Nanobody replacements against a Succinivibrio LexA family protein

The target was a LexA family protein from Succinivibrio: MSLFLLSESTEIELIQGPLNEQDLNLFLSVKSPYTYMFRMKSDEMNDYGIFCNDIIVCRRDLAVEDGDIIIMAVNGKFLLRKFIDGREPYLLSDDRKIELAGKDIELFGVVAGIIRKGNRTINFKKKSKSK

The starting nanobody, numbered sequentially along its chain, was: QVQLVESGGGVVQTGDSLMLSCTVSGHTSSIYLMGWFRQTPRKQREFVAAISWKSGIKIYGNSVKGRFTVSRDNAKNMVYLRMNSLKPEDTAVYFCAVRLGRTLGSVPEEYYDYWGQGTQVTVSS

Structure prediction before any mutation:
């Protein structure tokens, strides 16, 4: 029985073994001059799979497309929102729709990756105060 | 074909304000993004600011954030760069650029399809 046949489950797939020299920094474009990293500080994007303390990989060299998660700057603060394109584009967070018309919106870049540690000592606690 | 003409450059002093304009002519219905870049001798062009033609979403380079403002007037086919609190390091040739197509928001200069000839801004100390 081949190990590769066992790894073809629909649950998870083996993509790299322990002796592989894959460079995760290259995969995530971490060393590009256009790449920035942020730490998520709120729970406003949980519906989109982004949680407090996630590391957000943002690229300023990517064009924004419909459905992208973007980083915007508002009054000196960085925020994450989902961009919905169309005749009248808008932004989404958990349970909120934000229309762009008549607003001064600054785009910083496009979220290209999310990094979250699987860690027994850094489990999500109940988040009670940022909401 | 799209043609771009910058204006408004000049010599100013540290702390002054200046507004650059870019007039766009030709086939403007395909414009998605209008940007400003600047060039000093011996350096690559630096992204300054851009604005989405349809949505008005703005993008700023890190070195000018909080001091420069980009805006547009679609009826006049113009884009503007208001530069406040100018410093000697803002001295450069400023170029207007446009991106055609359907892509919103990008900083690298290779995404822009047409360029103006540039206007000189000199900030004396």
């Amino acid at each position: 029985m081949s190990l590769f046949l066992l790894s073809e489950s629909t649950e998870i797939e083996l993509i790299q073994g322990p002796l592989n020299e894959q460079d995760l920094n290259l995969f995530l474009s971490v060393k590009s001059p256009y790449t920035y990293m942020f730490r998520m500080k709120s729970d406003e994007m949980n519906d989109y799979g982004i949680f407090c303390n996630d590391i957000i990989v943002c690229r300023r060299d990517l064009a924004v497309e419909d459905g992208d998660i973007i980083i915007m700057a508002v009054n000196g603060k960085f925020l994450l929102r989902k961009f919905i394109d169309g005749r009248e584009p808008y932004l989404l967070s958990d349970d909120r729709k934000i229309e762009l018309a008549g607003k001064d919106i600054e785009l910083f870049g496009v979220v290209a990756g999310i990094i979250r540690k699987g860690n027994r000592t850094i489990n999500f606690k109940k988040k009670s105060k940022s909401k | 074909q799209v043609q771009l003409v910058e204006s408004g450059g000049g010599v100013v002093q540290t702390g002054d304000s200046l507004m650059l304009s870019c007039t766009v002519s030709g086939h403007t219905s395909s414009i998605y993004l209008m940007g400003w870049f600047r060039q000093t001798p011996r350096k690559q062009r630096e992204f300054v600011a851009a604005i989405s033609w349809k949505s008005g979403i703005k993008i700023y380079g890190n070195s000018v954030k909080g001091r420069f403002t980009v805006s547009r007037d679609n009826a006049k086919n113009m884009v503007y760069l208001r530069m406040n609190s100018l410093k000697p390091e803002d001295t450069a040739v400023y170029f207007c650029a446009v991106r055609l197509g359907r892509t919103l928001g990008s900083v690298p200069e290779e995404y822009y399809d047409y360029w103006g000839q540039g206007t000189q801004v000199t900030v004396s100390s």

All structures and binding outcomes reported here were computed, not measured.

Round 1 combined G56A, G105N and V107I. Both glycines only grazed the target, while V107 lay against target Y34 and R60 and shared a backbone hydrogen bond with the latter. Predicted association was disfavored relative to the starting design, which remained the incumbent. N105 met target D61, but binder positions 104 and 107 lost their backbone bonds, a plausible cost.

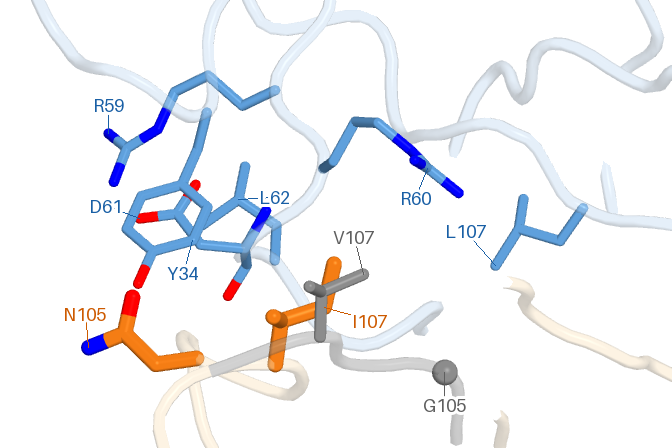
V107I and G105N near target Y34, R60 and D61, with old side chains gray, new ones orange and target residues blue. Each close-up shows one of several predicted models, with close polar atoms joined by dashes; the text follows the consensus of the predictions, so the two can differ.

Round 2 introduced K58Y, I59W and L104A. K58 had formed a salt bridge with target D104 and backbone bonds with target strand residues I105 and L107. I59 had touched target L107, and L104 target V64 and F83. The variant showed a large loss in predicted affinity. It could not be placed reliably, leaving the cause unresolved.

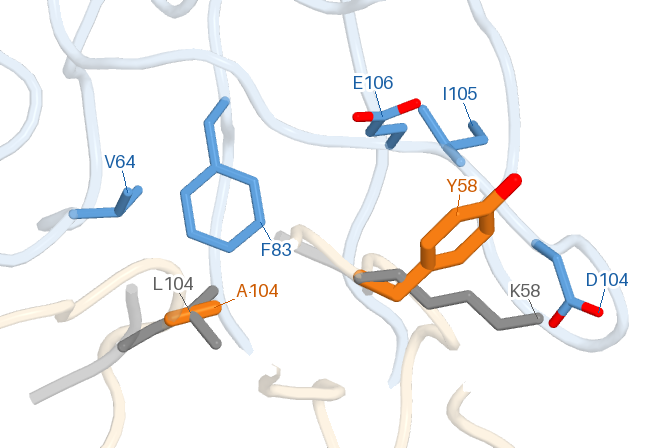
K58Y and L104A near target V64, F83 and D104.

Round 3 tested K54R, S55L, L104G and V107I. K54 had no stable contact, S55 grazed target P89, and L104 and V107 held their original contacts. Modelled binding improved, and the variant became the incumbent. R54 paired with target D85 and bonded to the G86 backbone, L55 covered target F83 and P89, and binder Y32 and R102 bonded to the target V64 backbone. These gains probably outweighed the lost L104 packing.

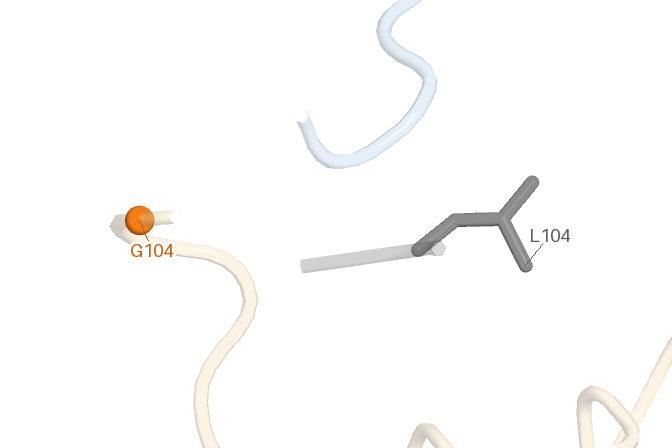
L104G, with the old binder superimposed on the new pose.

In round 4, L55R replaced the leucine covering target F83 and P89. Afterward, expected affinity was much lower. R55 left F83 and took over target D85 and G86 from binder R54, suggesting that a second arginine sacrificed hydrophobic packing merely to compete with the first.

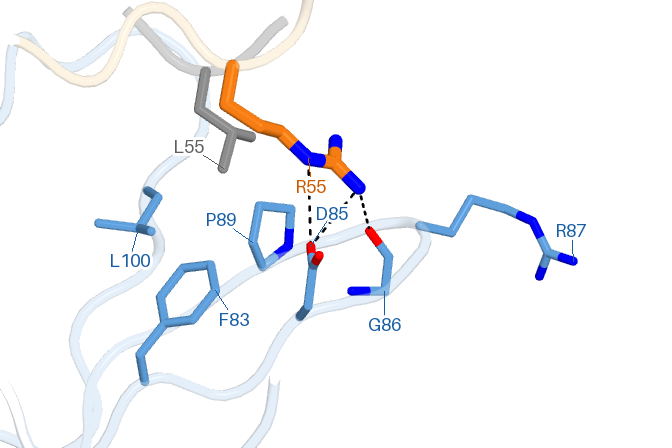
L55R near target F83, D85, G86 and P89.

Round 5 brought K58S, I59M, G105L and I107Y. On the target, K58 had paired with D104, I59 touched L107, G105 bonded to the D61 backbone, and I107 touched Y34 and R60. Computed association was less favorable than the incumbent's. S58 kept the strand bonds without the salt bridge, and binder positions 105 and 106 lost their bonds to target D61. Either loss may have contributed.

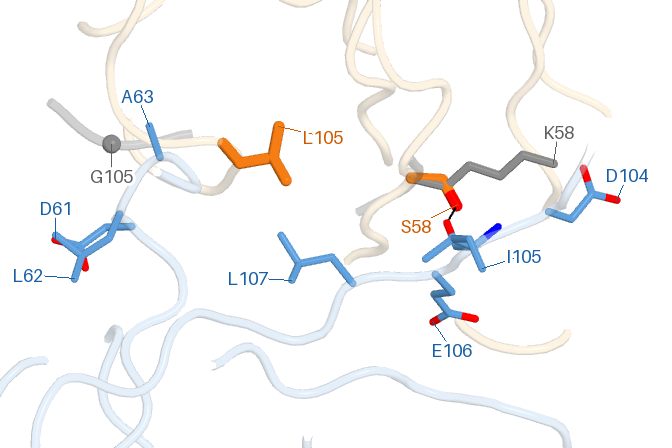
K58S and G105L near target D61, D104 and L107.

Round 6 combined R54S, L55S, G104L and P108R. On the target, R54 had engaged D85 and G86, L55 covered F83 and P89, G104 bonded to A63, and P108 touched Y34 and D61. Predicted affinity was essentially unchanged, and the incumbent stayed. Binder L104 regained target V64 and F83, apparently offsetting the contacts lost at positions 54 and 55.

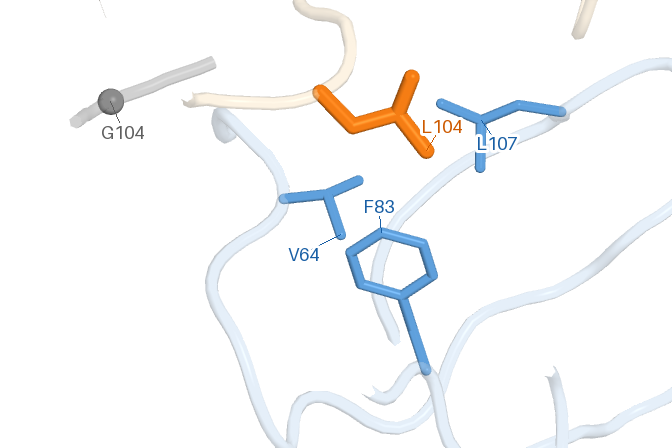
G104L near target V64, F83 and L107, with the old binder superimposed on the new pose.

Round 7 introduced R99H, S106A and Y111N in CDR3. R99 had grazed target A63, S106 had bonded to the target D61 backbone, and Y111 had no persistent partner. The net result was better modelled binding, and all three were carried forward. None of the new residues steadily touched the target, so the contacts did not explain the gain.

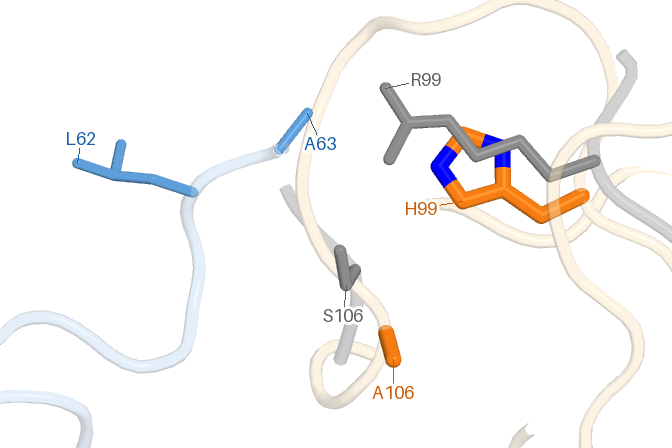
S106A and R99H near target L62 and A63.

Round 8 tested R54N, L55H, G104T and E110V. R54 had paired with target D85 and L55 had covered target F83 and P89, whereas G104 and E110 made little or no contact. Expected affinity fell sharply. N54 lost the salt bridge, although binder R102 picked it up, and H55 retained only target P89. Poorer hydrophobic coverage was one likely contributor.

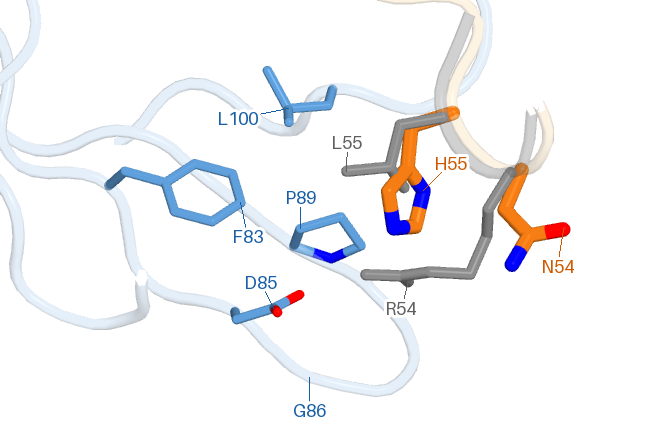
L55H and R54N near target F83, D85 and P89.

In round 9, I107V shortened the side chain resting on target Y34 and R60. Predicted association was strongly favored, making this the new incumbent. Valine kept the packing and recovered the backbone bond to target R60, while binder Y32 regained a bond to target V64 lost in round 7. The smaller residue probably let CDR3 seat more closely.

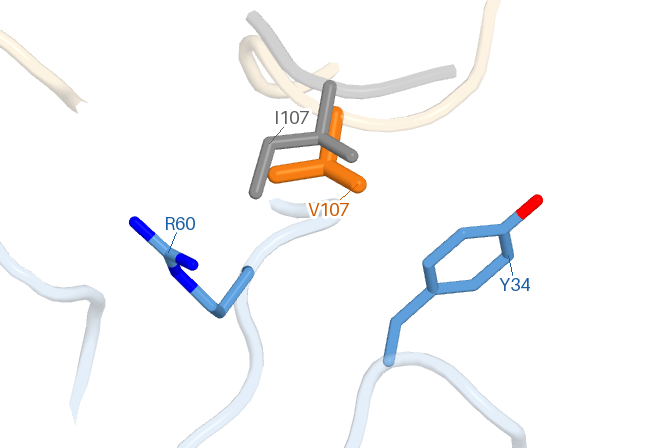
I107V beside target Y34 and R60.

Round 10 made V107Y at that same contact with target Y34 and R60. The variant showed a large loss in computed affinity. Tyrosine touched both and hydrogen-bonded to R60, but the bond between the backbones disappeared. As with isoleucine, extra bulk seemed to obstruct it.

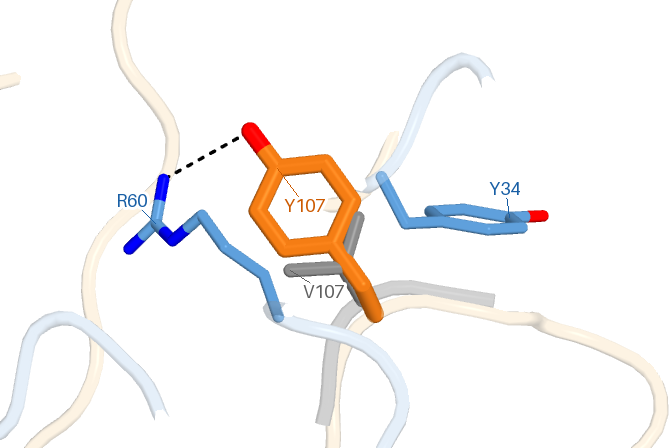
V107Y beside target Y34 and R60.

Round 11 combined I57V, K58L and P108R. On the target, I57 had touched I105 and L107, K58 paired with D104, and P108 lay against Y34 and D61. Modelled binding was much poorer. R108 gained a salt bridge to target D61, but L58 could not pair with target D104, and binder Y32 and R102 released target V64. The losses presumably dominated.

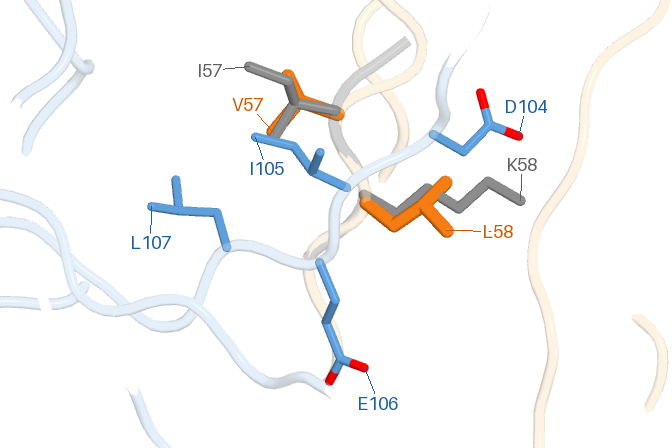
K58L and I57V near target D104, I105, E106 and L107.

Round 12 brought R102D, G105K and V107I. The old residues had bonded to the target backbone at V64, D61 and R60, respectively, and R102 also paired with target D85. Afterward, predicted affinity was far lower. All those bonds vanished, and new ones nearby evidently did not compensate. K105 paired with target D61 but approached target R59, a possible source of repulsion.

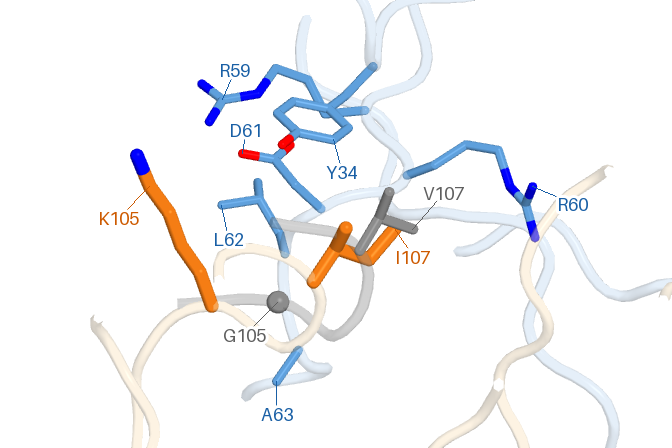
G105K and V107I near target Y34, R59, R60 and D61.

Round 13 introduced Y32E, G56R, R102Q and G105A. Y32 and R102 had bonded to target V64, G56 grazed target I105, and G105 bonded to target D61. Computed association was disfavored relative to the incumbent. R56 gained a salt bridge to target D104 and a backbone bond to target I105. However, E32 and Q102 disengaged and binder positions 105 and 107 lost their backbone bonds, which probably cost more.

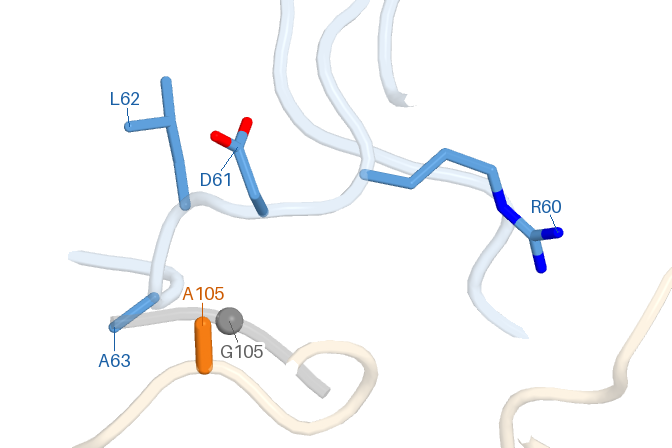
G105A near target R60, D61, L62 and A63.

In round 14, K58E reversed the charge facing target D104. The variant suffered a large loss in predicted affinity. No dependable pose emerged, but trading a salt bridge for repulsion between acidic side chains was a likely reason.

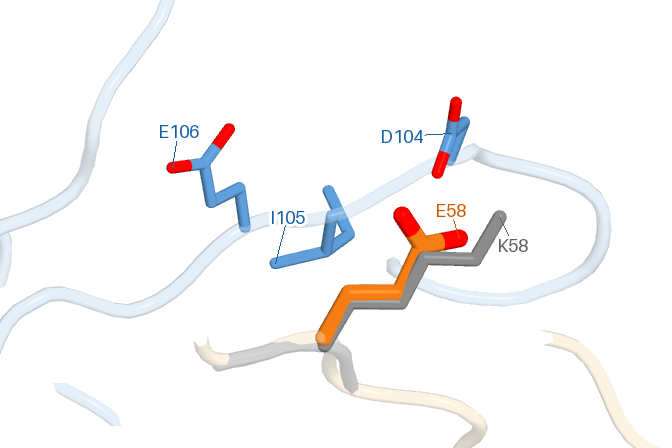
K58E near target D104, I105 and E106, with the variant superimposed on the earlier pose.

Round 15 tested L55S, G104L and N111Y. L55 had covered target F83 and P89, while G104 and N111 only brushed the target loop around D61. Modelled binding was much poorer. L104 reached target V64 and F83, and Y111 target D61 and A63, but the packing at position 55 vanished, and binder Y32 and R102 released V64. Similar losses were tolerated in round 6, so the contacts did not fully explain this outcome.

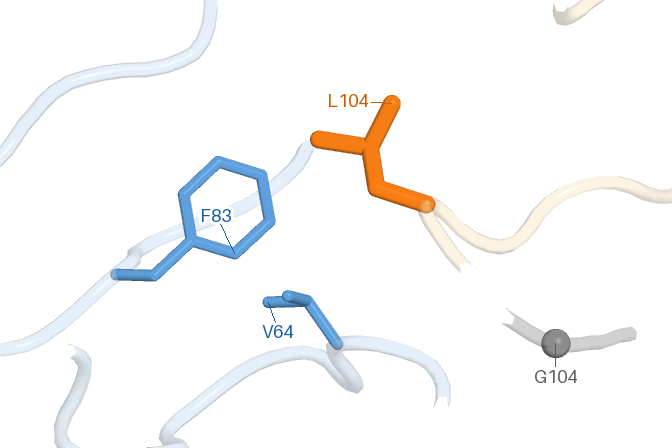
G104L near target V64 and F83, with the old binder superimposed on the new pose.

The best design came from round 9 and was predicted to bind far better than the start. It carried K54R, S55L, R99H, L104G, S106A and Y111N: QVQLVESGGGVVQTGDSLMLSCTVSGHTSSIYLMGWFRQTPRKQREFVAAISWRLGIKIYGNSVKGRFTVSRDNAKNMVYLRMNSLKPEDTAVYFCAVHLGRTGGAVPEENYDYWGQGTQVTVSS

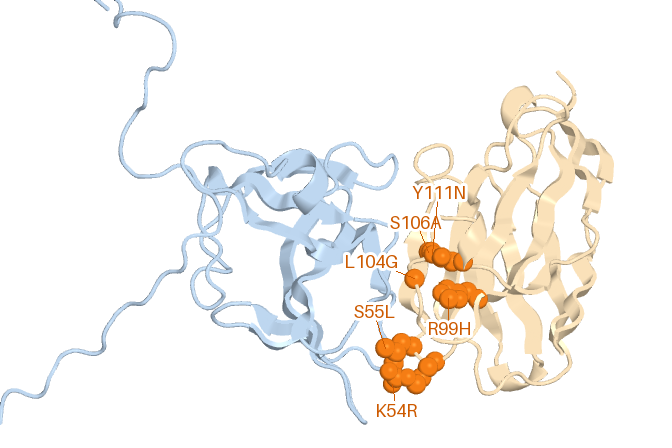
The final complex, with the target pale blue, the binder pale orange and side chains differing from the start as orange spheres.

Overall, the predictions favored a CDR2 backbone paired with the target strand at I105 and L107, with hydrophobic I57 and I59 flanking a positive K58 directed at target D104. They also favored hydrophobic L55 on target F83 and P89 and positive R54 near target D85, although binder L104 appeared to offer an alternative in one background. Framework Y60, N62 and K65 engaged target Y36, R60 and E106 but were never varied.

In CDR3, the clearest preference was compact V107 against target Y34 and R60. The favored design also kept G105 and P108 at target D61, and Y32 (in CDR1) and R102 bonded to target V64, though none was tested alone. The predictions argued against larger residues at binder position 107, arginine at 55 beside R54, and removal or especially reversal of the charge at 58. Every variant replacing G105 also fared worse, always alongside other replacements.